The target is a core-binding (CB) domain-containing protein from Chloroflexota.

Target sequence, numbered from the first residue shown: MTTSEDDAIYEARALLGEYEQFLSGKAQGTMDAYLRTVRHLIGWVAQRIGNERQFQPAQLTQVTVELYLVHLEQEGLSLNHRARVKSTISNFANFLIEEKGLLQRNPTRGINLPPVPQIASGELSEDSCGSTGGMAPCWL

Starting nanobody, numbered sequentially in the same way: QVQLVESGGALVQPGGSLRLSCAASGFTVFFYDVRWYRQAPGKEREWVAGMDVFNDRTSYEDSVKGRFTISRDDARNTVYLQMNSLKPEDTAVYYCNVGLFKDYWGQGTQVTVSS

Modelled complex:
């Protein structure tokens, strides 16, 4: 009765649990932000056309990360928040490379976020606003 | 397109039970915290129950603890709210919600607890 989707969810949950242990030693709030970011990334990658709702670490390429960051921009995340997401993805990639041997190259190398836009116009400040849920909280 | 569709709301007597369903499409419920909210007439929408799917934990607003149970069926991409020992104060429109990078809401389902 188990489907390939059930197997993929089980494997993703196990990978996230190992990443949580890799993050031990960080403040709980930082760990939570990293874990929610990576869970969202895994789900987004798995749902892309051709991935059959499965995440494989090799799918975490520079092009995929670039597309993800564009997606986040289109959803309204600030430059500061997207920079933190990129940093989190880099950390997760290093875990996959160094601890798991499941990825060969950090896909965030060579990705440069633009230094502008202005933060003062209408956007929520991640430093000063409350949680909204999902990947859009102002928490960090 | 992200879509959430609630169902299962009904008129029920005090002490009765209902199970609400939230059928999701456009995302996989396994990866995201899906939550239940409710809104009584003239009141603000309030959080009722939620799942932390990474840690496999559930949480509840104090007035529903022990009476309501949130669960999910990953194969059906559906989240449930089992409501037992219903009281008139549980009368509200119930919504499910997911926060991807903005909040997505279903249309709501009406629960009415009345003799």

Every structure and every effect on binding described here was computed, with a structure prediction model judging the interface, and nothing was measured in the lab.

The first variant combined p.Phe31Leu + p.Arg35Ile + p.Phe54Leu, and it is predicted to bind worse than the starting design, which therefore stayed the incumbent. Phe31, in CDR1, had been resting on the target's Ala12, Arg39, Ile42 and Gly43. Phe54, in CDR2, covered Leu16, Glu20, Leu35 and Arg39, while the binder's Arg35 sat uncomfortably near the target's Arg36, like charge facing like. None of the three new side chains could be placed reliably. Losing two aromatic rings at once may have cost more than removing a charge clash gained, but this variant can't separate the three mutations.

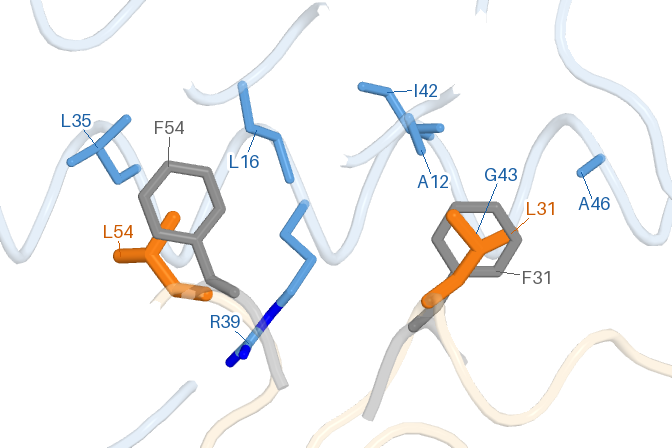
Close-up of p.Phe31Leu and p.Phe54Leu, with the old side chains in gray, the new ones in orange and the target's Ala12, Leu16, Leu35, Arg39, Ile42, Gly43 and Ala46 in blue. In every panel, a dashed line is a polar contact in that particular model; a bond that most other predictions lack is treated as absent in the text.

Next came p.Val53Ser in CDR2. Predicted binding is improved, so Ser53 was carried forward in the new incumbent. Valine had only leaned on the target's Arg39. With serine, the binder's backbone at position 53 hydrogen-bonded to that arginine. The pose also shifted, bringing Thr28 against Ile9, Trp47 against Met135 and Phe54 against Asp32. A small polar residue probably sits more easily beside a charged arginine than a greasy one does, though the shift may have done part of the work.

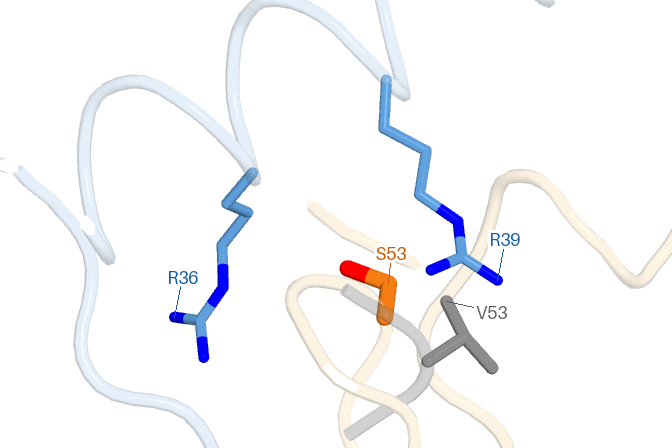
Close-up of p.Val53Ser with the target's Arg36 and Arg39.

The next variant was p.Phe101Tyr, in CDR3, and predicted binding is essentially unchanged; the incumbent kept Phe101. The phenylalanine had been packing on the target's Leu72 and Leu77. Tyrosine kept both and, in a shifted pose, also touched His40, His81 and Trp139. Those extra contacts brought no predicted gain. The likely reading is that the aromatic ring matters here and the added hydroxyl is merely tolerated.

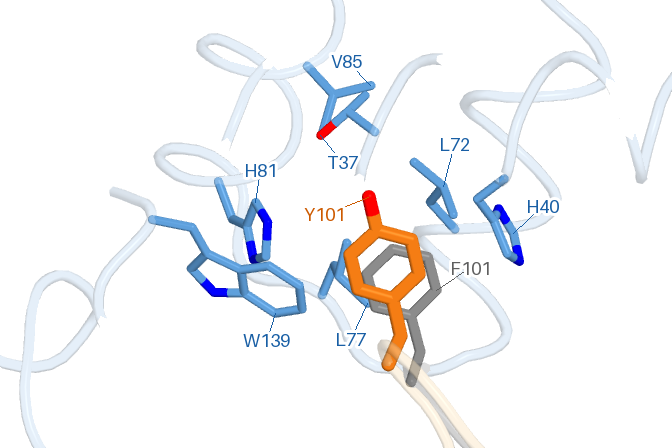
Close-up of p.Phe101Tyr with the target's Thr37, His40, Leu72, Leu77, His81, Val85 and Trp139.

Then p.Phe31Leu was tried alone. The variant is far less likely to bind, by the model, and the incumbent held. In CDR1, Phe31 filled a patch made by the target's Ala12, Arg39, Ile42 and Gly43, whereas the leucine had no trustworthy position at all. Leucine is also nonpolar, so greasiness alone doesn't seem to be enough. The flat aromatic ring, which can lie over both small residues and an arginine, is the probable difference.

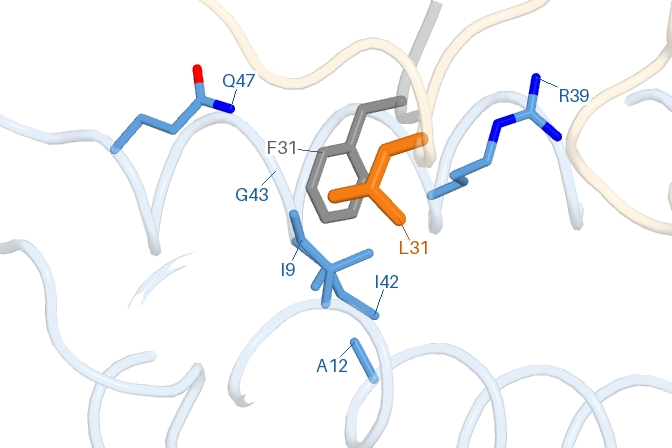
Close-up of p.Phe31Leu with the target's Ile9, Ala12, Arg39, Ile42, Gly43 and Gln47.

In CDR2, p.Asn55Asp followed. Its predicted effect is strongly negative, and Asn55 stayed in the incumbent. The asparagine had made only marginal contact with the target's Arg39, and the aspartate was not confidently placed. Judged by charge alone, an acid near an arginine ought to help, so the contacts don't explain this result.

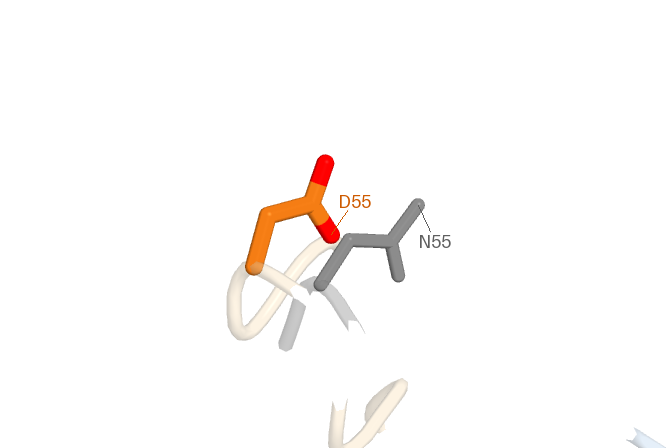
Close-up of p.Asn55Asp, where no target residue is close enough to be drawn.

One residue along, the variant p.Asp56Gln is predicted to bind worse, and the incumbent was retained. Asp56 had formed salt bridges with the target's Arg13 and Arg39. Glutamine held no lasting contact with the target. It is polar but carries no charge, so it can't replace an ionic pairing with two arginines, which is the probable cause of the loss.

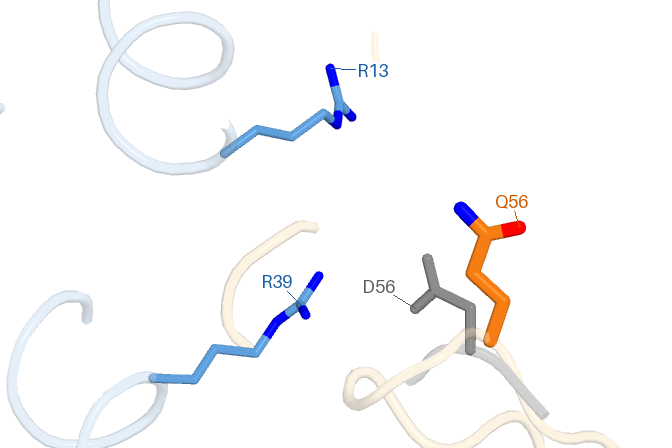
Close-up of p.Asp56Gln with the target's Arg13 and Arg39.

A triple variant then joined p.Phe31Glu + p.Asp56Gln + p.Phe101Trp. The modelled interaction gets much weaker, and the incumbent was unaffected. Before the change, Phe31 covered Ala12, Arg39, Ile42 and Gly43 on the target, Asp56 paired with Arg13 and Arg39, and Phe101 packed on Leu72 and Leu77. None of the replacements had a dependable position. Glutamine at 56 was already unfavorable alone, and a charged glutamate is probably a poor substitute for a ring on a partly nonpolar patch. The share owed to Trp101 can't be told.

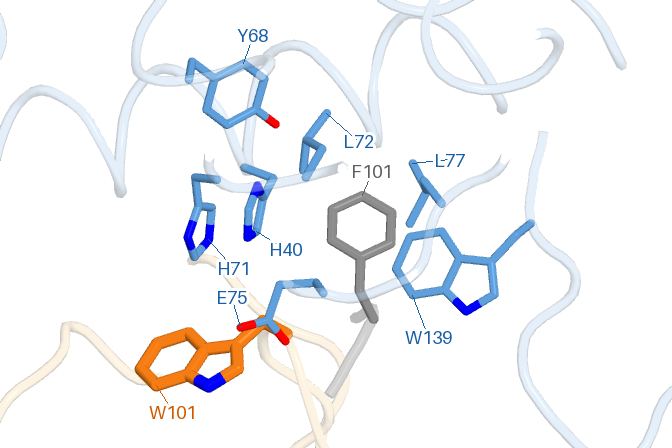
Close-up of p.Phe101Trp with the target's His40, Tyr68, His71, Leu72, Glu75, Leu77 and Trp139.

Another triple, p.Thr28Ser + p.Ser53Ala + p.Phe101Tyr, is less likely to bind, by the model, so none of it was kept. Thr28 in CDR1 had hydrogen-bonded to the target's Glu5 and Arg53 and touched Ile9; Ser28 kept only the Ile9 contact. Ala53 preserved the backbone hydrogen bond to Arg39. The pose moved, Tyr101 ended up on His71 instead of the two leucines, and the binder's Phe54 lost Leu35. Since p.Phe101Tyr was neutral alone, the trouble may lie with the other two mutations or with the combination, but the variant can't say which.

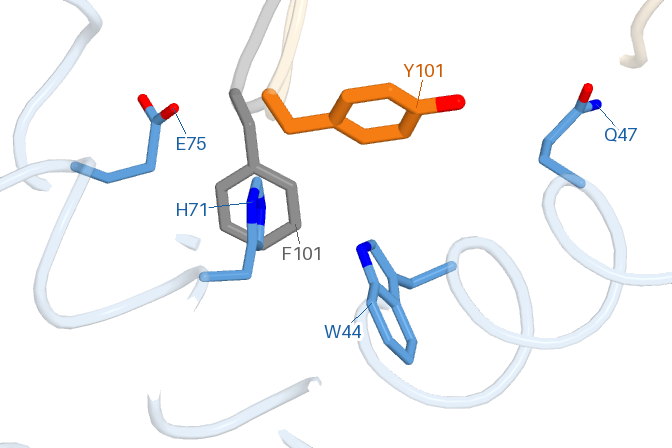
Close-up of p.Phe101Tyr with the target's Trp44, Gln47, His71 and Glu75.

At the start of CDR1, p.Phe27Tyr was tested. Predicted binding is reduced, and Phe27 remained. Both the old and the new side chain only grazed the target's Gln47 and Arg53, so the contacts offer no explanation for the drop.

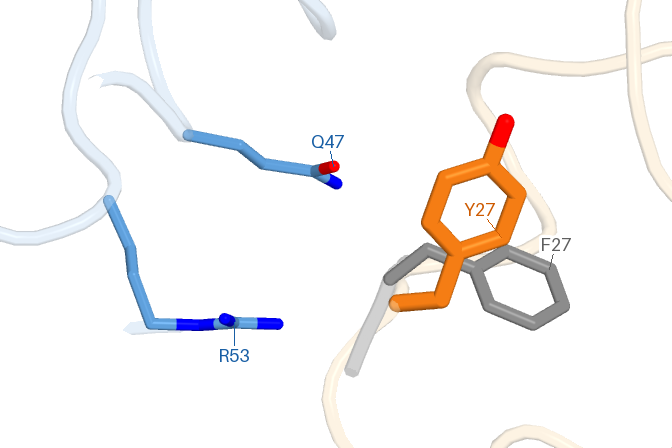
Close-up of p.Phe27Tyr with the target's Gln47 and Arg53.

In the same loop, p.Phe30Trp is predicted to bind worse, leaving the incumbent in place. Phe30 packed on the target's Ile9, Arg13, Leu16 and Arg39, and its backbone hydrogen-bonded to Arg39. Tryptophan kept all of that and added Ala12. More contact did not mean better predicted binding; the larger side chain may simply be a tighter fit than this spot likes.

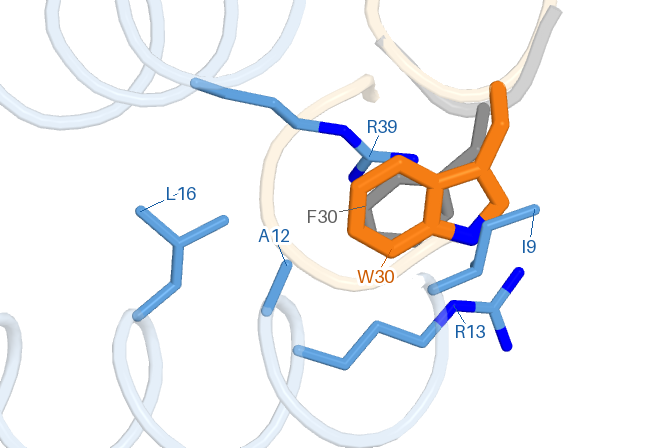
Close-up of p.Phe30Trp with the target's Ile9, Ala12, Arg13, Leu16 and Arg39.

Position 27 came up again with p.Phe27Thr, and the predicted effect is negative, so Phe27 stayed. Threonine still brushed the target's Gln47 but no longer reached Arg53. So slight a loss hardly accounts for the result. Tyrosine and threonine are both more polar than phenylalanine, which hints that a purely nonpolar ring is preferred here, but that is a tentative inference.

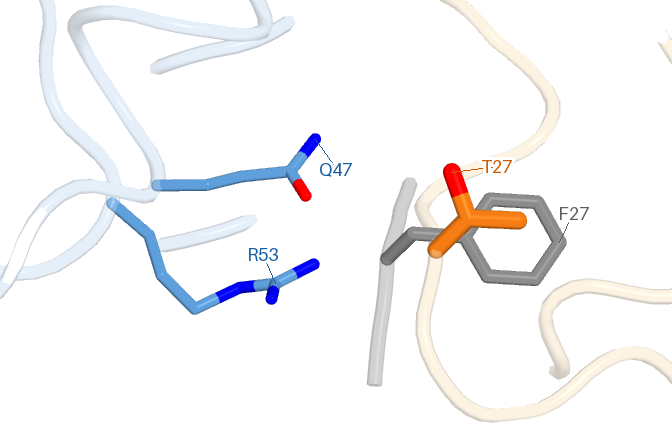
Close-up of p.Phe27Thr with the target's Gln47 and Arg53.

In CDR2, p.Phe54Ala was next. It is predicted to bind far better, and Ala54 became part of the new incumbent. Phe54 had been lying against the target's Asp32, Leu35 and Arg36; alanine touched only Asp32. The pose shifted, however, and other binder residues met the target's C-terminal stretch: Asp33 on Gly133, Arg35 on Gly134 and Tyr37 on Pro137. Removing a bulky ring probably made room for this closer approach, which would outweigh the contacts given up.

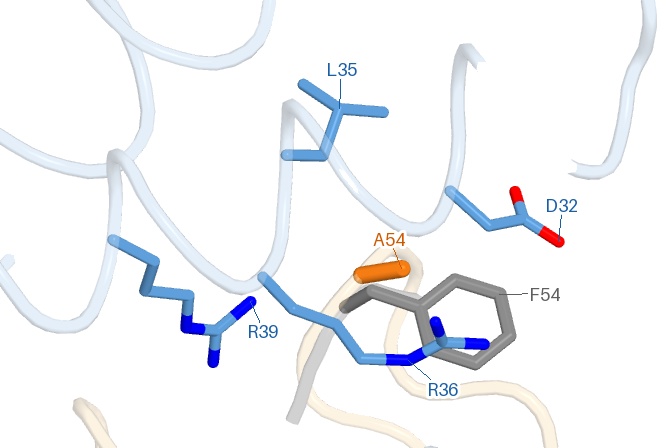
Close-up of p.Phe54Ala with the target's Asp32, Leu35, Arg36 and Arg39.

Back in CDR1, p.Phe30Gln makes the modelled interaction much weaker, and the incumbent was unchanged. The phenylalanine had packed on Ile9, Arg13, Leu16 and Arg39 of the target, with a backbone hydrogen bond to Arg39. Glutamine could not be positioned with any confidence. A polar, non-aromatic chain is likely a poor match for a surface that includes Ile9 and Leu16.

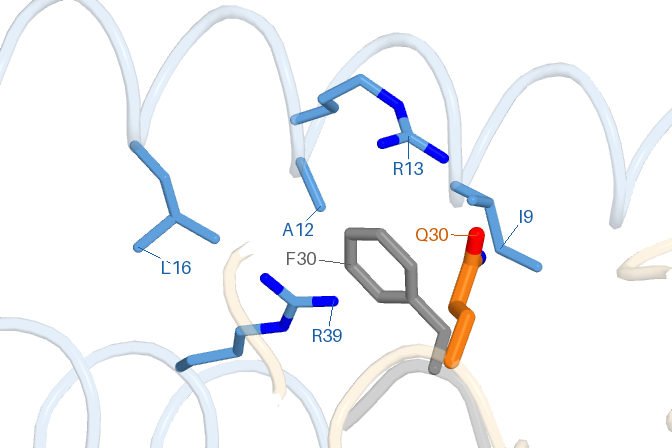
Close-up of p.Phe30Gln with the target's Ile9, Ala12, Arg13, Leu16 and Arg39.

The CDR3 variant p.Leu100Ile left predicted binding about level, and Leu100 was kept for the time being. Leucine had touched the target's Arg36, His40 and Ser131, while isoleucine touched only His40. Elsewhere, Phe101 gained Val85 and Tyr104 hydrogen-bonded to Glu75, but Phe30 lost Leu16. The two side chains are similar in size and equally nonpolar, which fits a near-even exchange.

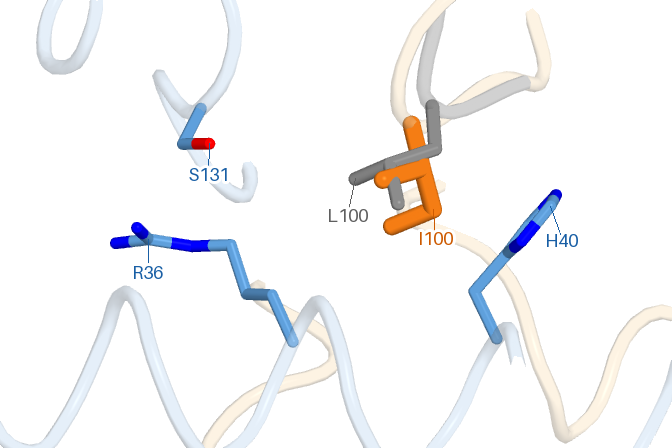
Close-up of p.Leu100Ile with the target's Arg36, His40 and Ser131.

With p.Phe30Tyr, predicted binding is again practically unchanged, and the incumbent kept its phenylalanine. Tyrosine still packed on the target's Ile9, Arg13 and Arg39, gained Ala12, lost Leu16 and kept the backbone hydrogen bond to Arg39. Phe31 also reached Ala8 and Ile9. A ring of nearly the same size seems to do the same job.

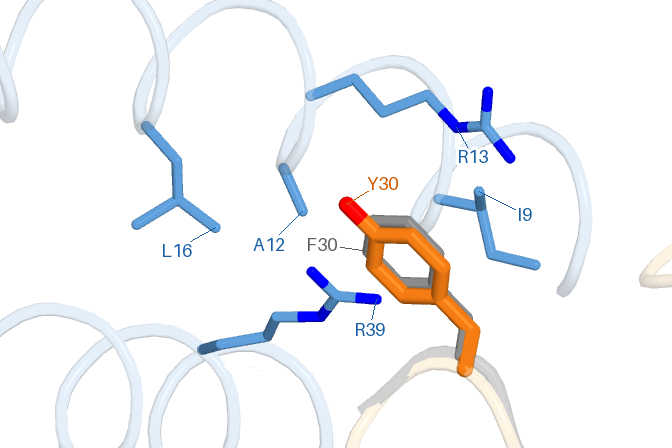
Close-up of p.Phe30Tyr with the target's Ile9, Ala12, Arg13, Leu16 and Arg39.

A further triple variant brought together p.Thr28Leu + p.Asp33Ser + p.Leu100Ile. It is more likely to bind, by the model, and all three mutations passed into the new incumbent. Thr28 gave up hydrogen bonds to the target's Glu5 and Arg53, and Leu28 packed on Glu5 and Gln47 instead. Asp33 lost its hydrogen bonds to Ser131 and the backbone of Gly133, while Ser33 settled on Trp139. Ile100 kept Arg36 and His40. Around them, the side chain of Arg35 hydrogen-bonded to the backbone of Trp139, and both Arg35 and Trp47 packed on Leu140. Better engagement of the target's C-terminal end may explain the gain. As p.Leu100Ile was neutral alone, the other two are the likelier contributors, though neither was isolated.

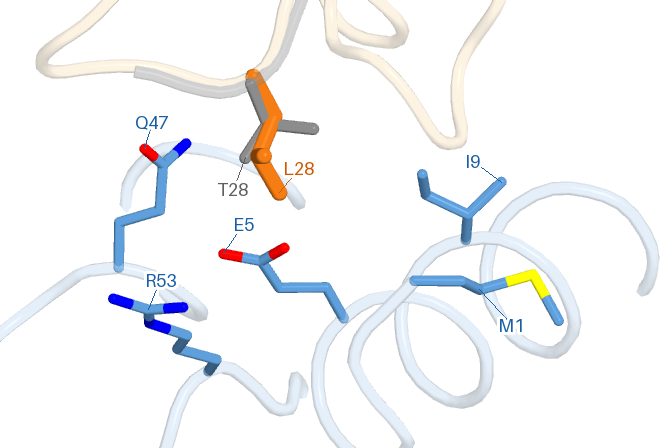
Close-up of p.Thr28Leu with the target's Met1, Glu5, Ile9, Gln47 and Arg53.

In CDR2, p.Asp52Tyr was then introduced. The variant is predicted to bind far worse, so Asp52 stayed. This aspartate formed a salt bridge with the target's Arg36 and a hydrogen bond to Trp139, despite lying near the like-charged Asp32. Tyrosine made only faint contact with Ser131 and Met135, and in the shifted pose Ser33 and Arg35 lost their contacts with Trp139. An uncharged tyrosine can't pair ionically with an arginine, which is probably a large part of the penalty.

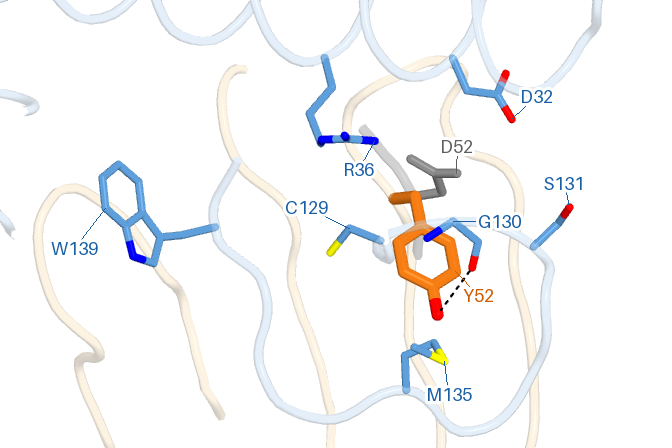
Close-up of p.Asp52Tyr with the target's Asp32, Arg36, Cys129, Gly130, Ser131, Met135 and Trp139.

In CDR1, p.Tyr32Leu left predicted binding roughly where it was, and the incumbent was not replaced. Tyr32 had packed on the target's His40, which leucine just grazed. Phe31 gained Ile9, while Asp52 lost its hydrogen bond to Trp139. The aromatic ring at position 32 therefore appears dispensable.

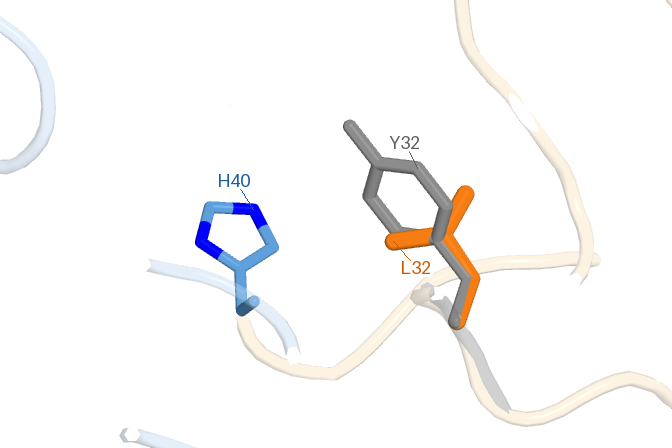
Close-up of p.Tyr32Leu with the target's His40.

The best design overall is thus the incumbent carrying p.Thr28Leu + p.Asp33Ser + p.Val53Ser + p.Phe54Ala + p.Leu100Ile, predicted to bind far better than the starting nanobody: QVQLVESGGALVQPGGSLRLSCAASGFLVFFYSVRWYRQAPGKEREWVAGMDSANDRTSYEDSVKGRFTISRDDARNTVYLQMNSLKPEDTAVYYCNVGIFKDYWGQGTQVTVSS

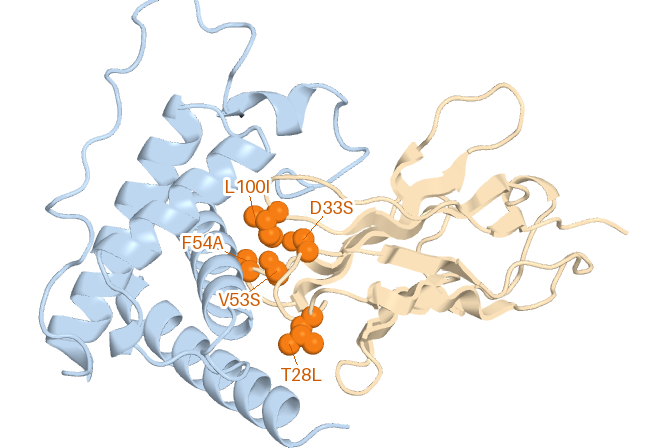
The whole complex, with the target in pale blue, the binder in pale orange and the side chains that differ from the start as orange spheres.

So what does this target want from a binder? The predictions favor aromatic rings in CDR1 against the patch around the target's Ile9, Ala12, Arg39, Ile42 and Gly43. Keep Phe31, since leucine alone was strongly unfavorable. At position 30, use phenylalanine or tyrosine, and avoid tryptophan and especially glutamine. Phe27 is also best kept, though its contacts don't show why.

The target's arginines call for acids in CDR2: Asp52 for Arg36, and Asp56 for Arg39. More acid is not automatically better, as p.Asn55Asp showed. Between them, the predictions favor small residues, with serine over valine at 53 and alanine over phenylalanine at 54, where bulk seemed to hold back contact with the target's C-terminal end.

In CDR3, keep an aromatic residue at 101 for the pocket lined by the target's Leu72 and Leu77; phenylalanine and tyrosine were equivalent alone, and tryptophan was never isolated. Leucine and isoleucine are interchangeable at 100, as are tyrosine and leucine at 32. Leu28 and Ser33 look favorable, but only as a set with Ile100, so testing each alone would be a sensible next step.